The target is a protein from an Acidobacteriota bacterium that contains an L,D-transpeptidase catalytic domain. Its binding site combines strands, loops and a helical stretch, with greasy side chains set among polar and positively charged ones. The binder was a 117-residue nanobody.

Target sequence: MVMTRYERRQLKWIKVSEPIPVVVGRTGMAWDPGLRREHADRYPGPIKHEGDGRSPAGVFQLKRGTFGFATELPGSRFYMPLTSTIECVDDPDSRYYGRIVDRASVDHMDWKSSEKMSSIPQYRWGVVVNYNMDQPVRGDGSCVFLHEWSGPANGTAGCTAISPHDIEDLVRWVDGEGRAVLVQLPKREYQRFRIHWQLPALD

Starting nanobody: EVQLVESGGGLVQPGGSLRLSCAASGGFLGGGEWGWFRQAPGKEREFVAAIHVFLRLTAYADSVKGRFTISADNSKNTAYLQMNSLKPEDTAVYYCAKKRNDNEYDWGQGTLVTVSS

The two are predicted to dock like this:
């Protein structure tokens, strides 16, 4: 699986990176339920849910920020340094489900599970993927990021991961743009929808 | 082919507002890439704004940022340009464009906007 970056210049796509290797969920990909809900016959295959080991297929805004272990990213608008109290809540029964919270600023913790983000080595550099975050549906999945891999053959629990060098470049590029979009699809589905969704042509 | 019809142009005083519309019909209407361009007398056509509805991406020329807002409704096959705080420099014929595929666009005939005291 590969990632390629494009920039929009007026009505044109300008390729700004070579394809880089990526790894996805260890069980593959699953459709964003919001995208599939009304057109099940157009989107064959599994629908994403919490704990499925699948990366979401669809279109996701990269508008919730970037993060990492550095205490700051100079010139950054959207970078969040990960302290020991930063958690991503993955408990569907919590009112904080799917949110990144600072536990030190929460009056009442109501969740039984979370990702303690500073304790995860692959979160040295990361980008928040806006999956199931605007109006979260309980159990549809949470805590989806772009981050560094543990190895080029090691599938994730549902995030998308790339090499340590490539993730740092991506973080700086996303932070500079502030309005990037992730289009994440199997190749067949990308080609199937490319014209209708007006996506860049692949090489 | 797709036909594009602009409307909403006219004469307005500096500081005023106008809302342009672009209705698309005929042909293959898929996708959600729309653009607005303008051409002042004696000048070349210049980019004003673009929207990719599906990806929720917008772009604006520096000269109009903060004053103009592009939007679109794919269910109505219509794009809009809200123009606020108009200046005499905004006087031009405004054209909408709709991307058909990678390198092909359909263009409207244009609507005149005149900003003058």
């Amino acid at each position: 699986m590969v990632m390629t970056r494009y920039e929009r210049r007026q009505l044109k796509w300008i390729k700004v990176s070579e394809p880089i290797p990526v790894v996805v969920g260890r069980t593959g990909m699953a459709w964003d339920p919001g995208l599939r809900r009304e057109h099940a016959d157009r989107y064959p295959g599994p629908i994403k849910h919490e704990g499925d080991g699948r990366s979401p297929a669809g279109v996701f805004q990269l508008k919730r920020g970037t993060f990492g272990f550095a205490t700051e990213l100079p010139g950054s608008r959207f970078y969040m340094p990960l302290t020991s109290t930063i958690e991503c809540v993955d408990d569907p029964d919590s009112r904080y489900y799917g949110r990144i919270v600072d536990r030190a600023s929460v009056d009442h913790m109501d969740w039984k599970s979370s990702e303690k983000m500073s304790s995860i080595p692959q979160y040295r550099w990361g980008v928040v993927v806006n999956y199931n975050m605007d109006q979260p549906v309980r159990g549809d999945g949470s805590c989806v990021f772009l981050h560094e891999w543990s190895g080029p053959a090691n599938g994730t629990a549902g995030c998308t991961a790339i090499s340590p060098h490539d993730i740092e470049d991506l973080v700086r590029w996303v932070d500079g743009e502030g309005r990037a979009v992730l289009v994440q699809l199997p190749k067949r589905e990308y080609q199937r929808f490319r014209i209708h969704w007006q996506l860049p042509a692949l090489d | 082919e797709v036909q594009l019809v602009e409307s909403g142009g006219g004469l307005v005083q500096p500081g005023g507002s106008l809302r342009l519309s672009c209705a698309a019909s005929g042909g293959f209407l898929g996708g959600g890439e729309w653009g607005w361009f303008r051409q002042a007398p004696g000048k070349e056509r210049e980019f004003v704004a673009a929207i990719h509805v599906f990806l929720r991406l917008t772009a604006y020329a520096d000269s109009v940022k903060g004053r103009f807002t592009i939007s679109a409704d794919n269910s109505k096959n219509t794009a809009y340009l809200q123009m606020n705080s108009l200046k005499p420099e905004d006087t031009a014929v405004y054209y909408c464009a709709k991307k058909r595929n990678d390198n092909e666009y359909d263009w409207g005939q244009g609507t005149l906007v005149t900003v003058s005291s």

On the target, the site takes in R8 through W13, the strand residues V59, Q61, V181 and V183, and the stretch from R194 to L199. Numbering runs sequentially along each chain and follows no antibody scheme.

Every structure here was computed, and the effect of each swap was inferred from a predicted interface, with nothing measured. Each design was compared with its parent, the best design up to that point.

## Design 1: G31->Y + A59->W

G31, in CDR1, made a backbone hydrogen bond with the target's H196, while A59, in CDR2, had no steady contact. The model predicted improved binding, and this design became the parent.

Y31 lay against the target's H196 and W197 and hydrogen-bonded to H39. W59 reached the target's R8 and W13, which the binder's L57 stopped touching. The large rings probably covered surface that small residues could not, though this design alone cannot divide the credit.

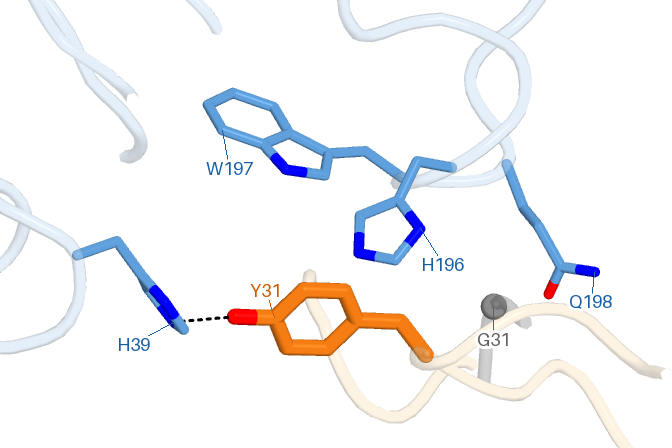
G31->Y near the target's H39, H196, W197 and Q198, with the old residue in gray, the new one in orange and target residues in blue. The close-ups each come from a single predicted structure, whose polar contacts are dashed; some don't hold up in repeat predictions, and the text doesn't count them.

## Design 2: L29->F + L55->N

L29, in CDR1, only grazed the target's Q198. L55, in CDR2, nestled against the target's W13 and L199, with a backbone hydrogen bond to Q61. With both swaps, the complex was predicted to form far less readily, and the parent stayed.

The model found no reliable binding geometry, so there were no new contacts to read. Polar asparagine seems a poor match for L55's greasy surroundings, but F29 may also have contributed.

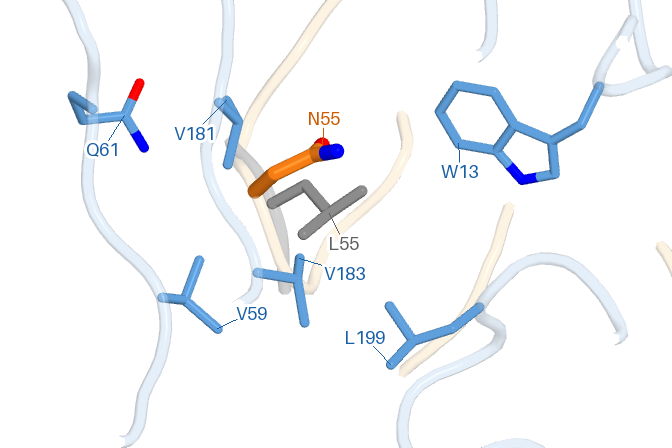
L55->N, with the variant laid onto the parent's pose, beside the target's W13, V59, Q61, V181, V183 and L199.

## Design 3: K99->A

K99, in CDR3, formed a backbone hydrogen bond with the target's Q198. Predicted affinity fell for the alanine variant, so lysine was kept.

A99 just brushed the target's R8 and Q198, without that bond, and the binder's W59 lost touch with W13. Alanine has the same backbone atoms, so the long lysine side chain may have helped hold the partners in position.

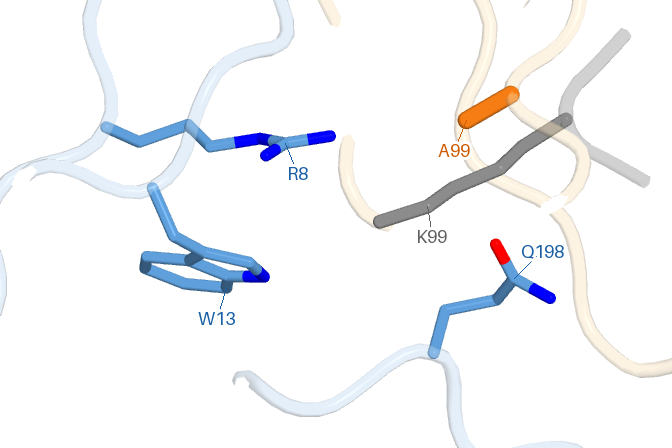
K99->A with the target's R8, W13 and Q198.

## Design 4: G32->L

G32, in CDR1, made only glancing contact with the target's Q198. The swap was predicted to be roughly neutral for binding and was not carried forward.

L32 rested on the target's W197 and gained a backbone hydrogen bond to Q198. The contacts do not explain why these additions brought no clear benefit.

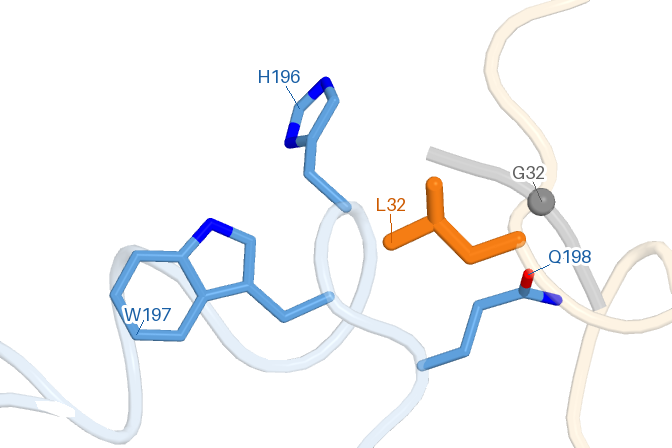
G32->L with the target's H196, W197 and Q198.

## Design 5: E33->M

E33, in CDR1, had a salt bridge to the target's R8 and a backbone hydrogen bond to Q198. The model pointed to better binding with methionine, making this the new parent.

M33 kept the backbone bond and settled against the target's L11 and W13. The binder's W59 traded W13 for Q10, touching it and hydrogen-bonding to its backbone. A flexible, nonpolar side chain probably suited this patch better than a charge, which is costly to shield from water even in a salt bridge.

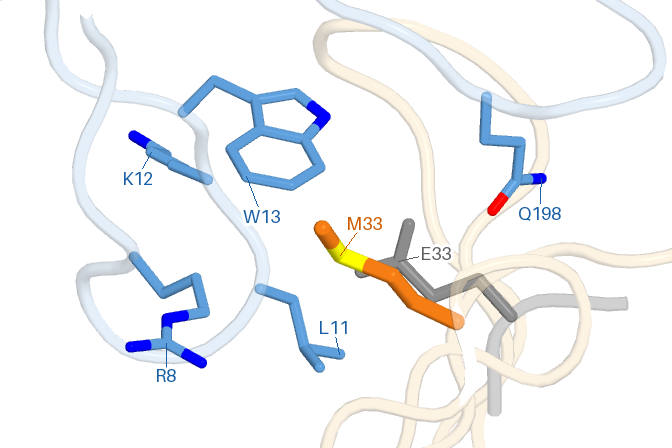
E33->M with the target's R8, L11, K12, W13 and Q198.

## Design 6: Y105->V

Y105, in CDR3, leaned on the target's L11. With valine there, the modelled complex formed more readily, and V105 joined the parent.

Valine touched the same leucine, so the contacts offer no clear reason for the gain. A compact side chain may simply have fitted more comfortably.

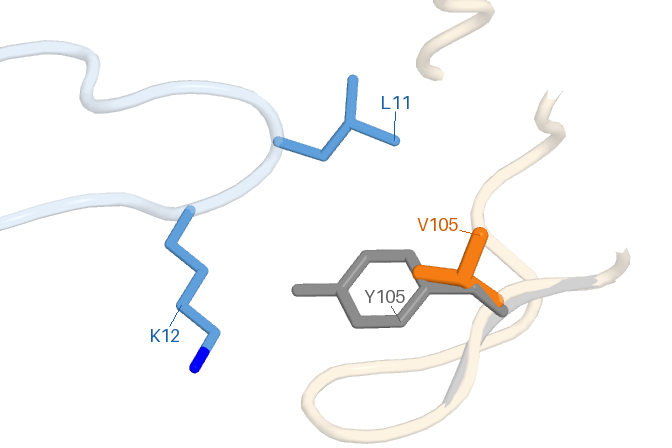
Y105->V with the target's L11 and K12.

## Design 7: M33->E

This swap restored the starting residue where M33 met the target's L11 and W13 and bonded through the backbone to Q198. Computed affinity dropped sharply, and methionine stayed.

E33 regained its salt bridge to the target's R8 and still touched L11, but lost W13 and the Q198 bond. In both directions, then, the predictions preferred methionine, suggesting that hydrophobic contact was worth more here than the charge pair.

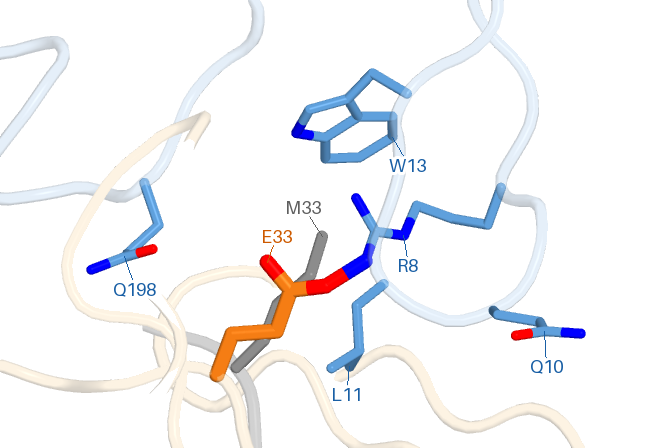
M33->E with the target's R8, Q10, L11, W13 and Q198.

## Design 8: N101->F

N101, in CDR3, scarcely reached the target's Q198. Phenylalanine was predicted to be strongly detrimental to binding and was dropped.

F101 lay against the target's I195 and H196, but the neighboring binder residue D102 lost its salt bridge to R194. Accommodating the ring may have disturbed the loop at a cost greater than the new contact repaid.

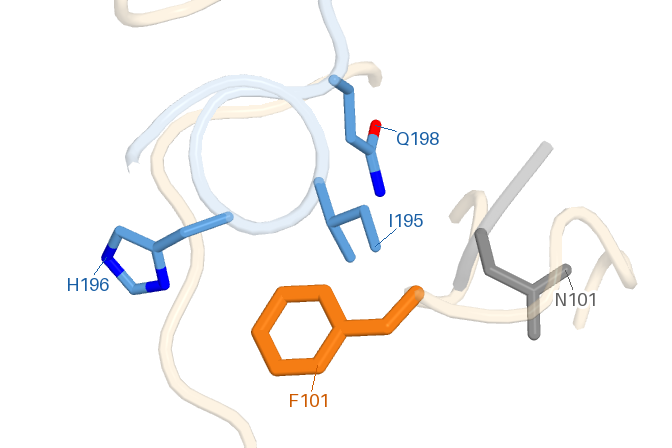
N101->F with the target's I195, H196 and Q198.

## Design 9: F54->L + K99->A

F54, in CDR2, sat against the target's V59 and W197. K99 by now touched the target's Q198, kept its backbone bond there, and hydrogen-bonded to the backbone of L11. The model indicated impaired binding, leaving the parent in place.

L54 kept both of phenylalanine's partners, whereas A99 lost the hydrogen bonds. The binder's F47 and W59 also let go of the target's Q10. Since K99->A had already hurt on its own, it is the likelier culprit, and the effect of L54 remains unresolved.

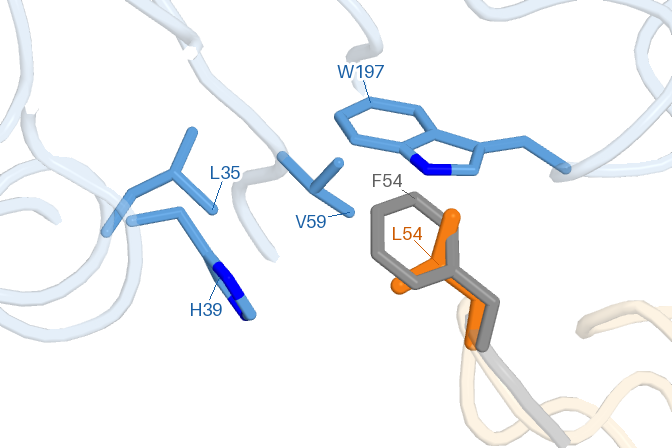
F54->L with the target's L35, H39, V59 and W197.

## Design 10: L55->Y

L55 still contacted the target's W13 and L199, with its backbone bond to Q61. With tyrosine, the complex was expected to form much less readily, so leucine remained.

Y55 kept the Q61 bond, but moved onto the target's V59, V181 and V183 and hydrogen-bonded to the backbone of W197. It gave up W13 and L199, and the binder's M33 lost its bond to Q198. The larger, hydroxyl-tipped ring probably fitted only by shifting the surrounding interface.

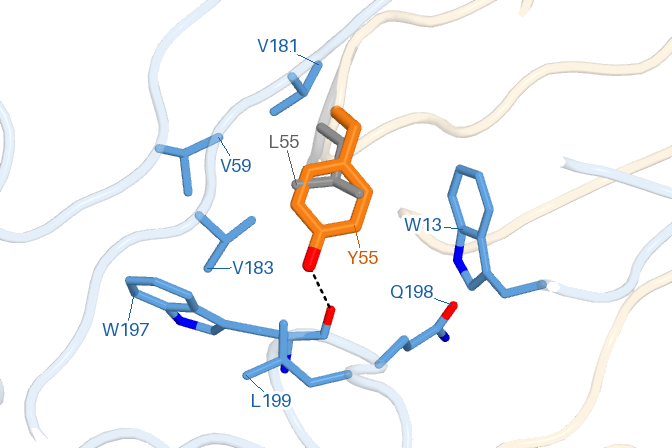
L55->Y with the target's W13, V59, V181, V183, W197, Q198 and L199.

## Design 11: W59->A

The binder's W59 covered the target's R8 and Q10 and hydrogen-bonded to the Q10 backbone. Returning to alanine lowered predicted affinity, and tryptophan was retained.

A59 made only faint contact with the target's R8, and the binder's M33 and K99 both lost their backbone bonds to Q198. Tryptophan offers a broad face and a hydrogen-bond donor, which may have steadied the interface beyond its own contacts.

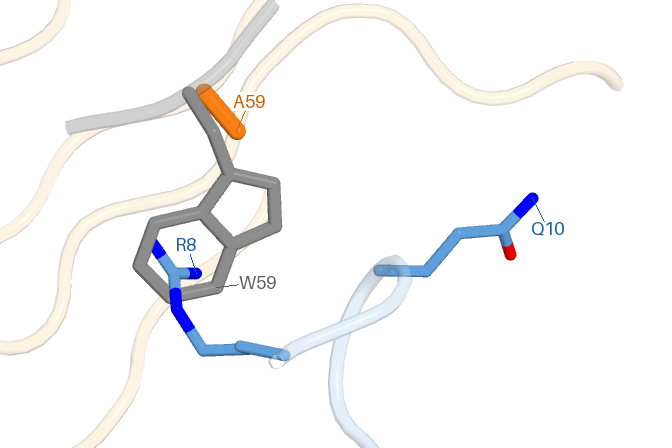
W59->A with the target's R8 and Q10.

## Design 12: L57->I

L57, in CDR2, touched the target's R8, R179 and V181. Isoleucine was predicted to make little difference to binding, and the parent was unchanged.

I57 retained only the R8 contact. The other contacts apparently mattered little, at least with a similar hydrophobic residue in place.

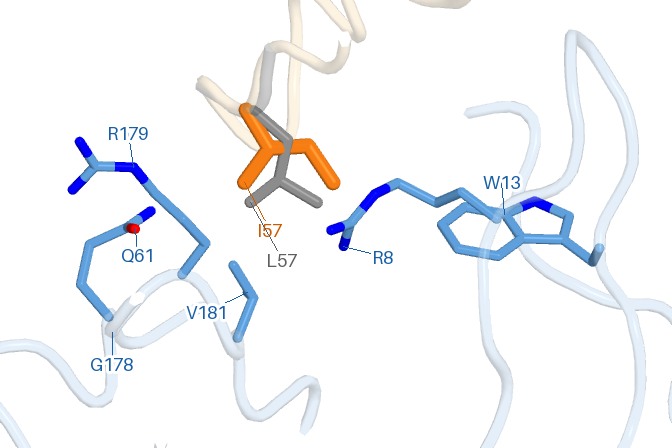
L57->I with the target's R8, W13, Q61, G178, R179 and V181.

## Design 13: R56->Q + D102->F

R56, in CDR2, skimmed the target's Q61, while D102, in CDR3, formed the salt bridge with R194. The model predicted much weaker binding, and neither swap was kept.

Q56 remained peripheral, near the target's Q61 and R179. F102 lay against R194 and I195 but could not pair with the charge, and the binder's F47 and W59 lost Q10. The missing salt bridge is a plausible cause, echoing design 8, although neither swap was tested alone.

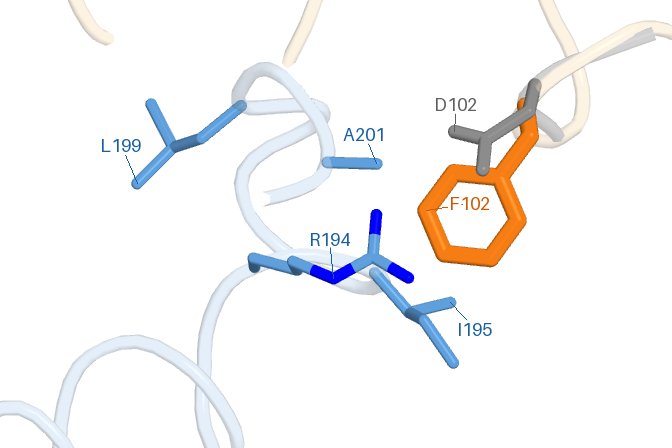
D102->F with the target's R194, I195, L199 and A201.

## Design 14: Y31->N

Y31 rested against the target's H196 in this parent. With asparagine, the modelled complex formed about as readily, and tyrosine stayed.

N31 had only light contact with the target's H196 and W197, so the ring seemed dispensable. Alongside design 11, this suggests that W59 supplied more of the gain in design 1, though both checks used a later parent.

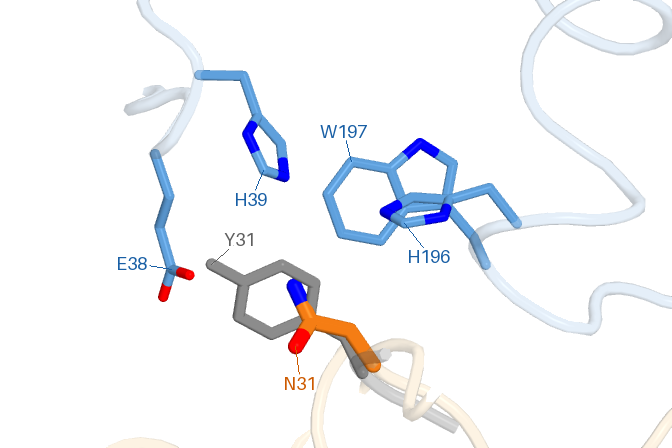
Y31->N with the target's E38, H39, H196 and W197.

## Design 15: L55->F

Here phenylalanine replaced the leucine that met the target's W13 and L199 and bonded through the backbone to Q61. Predicted affinity declined, and the parent stood.

F55 preserved those contacts and added the target's V59, V181 and V183. Yet the binder's F47 and W59 lost Q10. As with tyrosine, extra bulk may have nudged the nanobody out of its preferred position, though the penalty was milder without the hydroxyl.

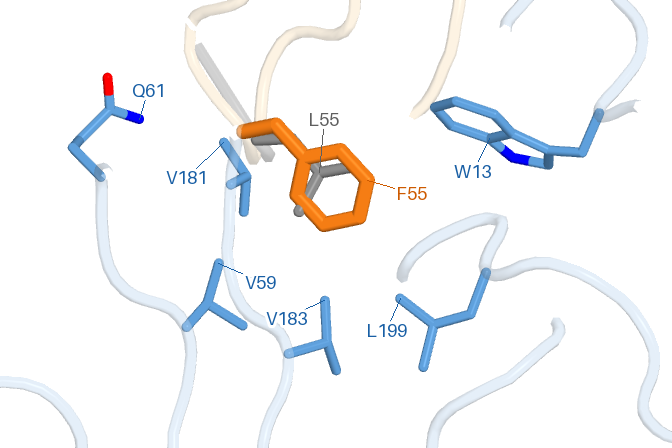
L55->F with the target's W13, V59, Q61, V181, V183 and L199.

## What this target wants

The best overall was design 6, carrying G31->Y + E33->M + A59->W + Y105->V. It had a confidently modelled interface and was predicted to bind far better than the starting nanobody.

Final nanobody: EVQLVESGGGLVQPGGSLRLSCAASGGFLGYGMWGWFRQAPGKEREFVAAIHVFLRLTWYADSVKGRFTISADNSKNTAYLQMNSLKPEDTAVYYCAKKRNDNEVDWGQGTLVTVSS

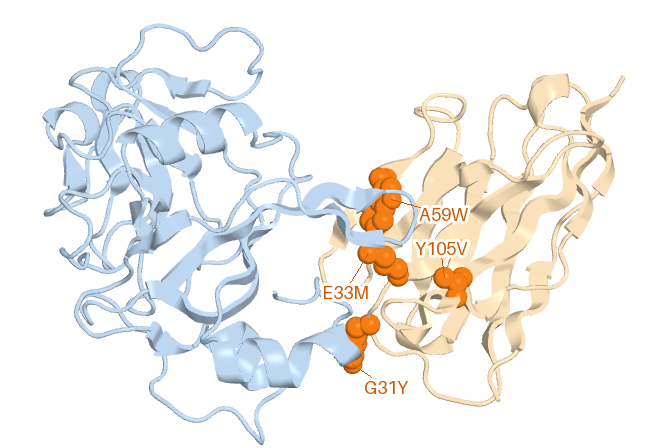
The whole final complex, with the target in pale blue, the binder in pale orange and side chains that differ from the start as orange spheres.

The predictions favored hydrophobic side chains of the right size around the target's L11 and W13: methionine at binder position 33, leucine at 55 and valine at 105. They also favored tryptophan at binder position 59, across the target's R8 and Q10. The binder's F54 covered the target's V59 and W197, though its importance was never isolated.

Among polar residues, the predictions favored keeping the binder's K99, which linked the target's L11 and Q198, and probably D102, paired with the target's R194. Binder positions 31, 32 and 57 tolerated the alternatives tried.

The swaps to avoid, by these predictions, were glutamate at binder position 33, aromatic rings at 55, phenylalanine at 101 and alanine at 59 or 99. Added contacts were no guarantee of better predicted binding, especially when they displaced existing ones elsewhere.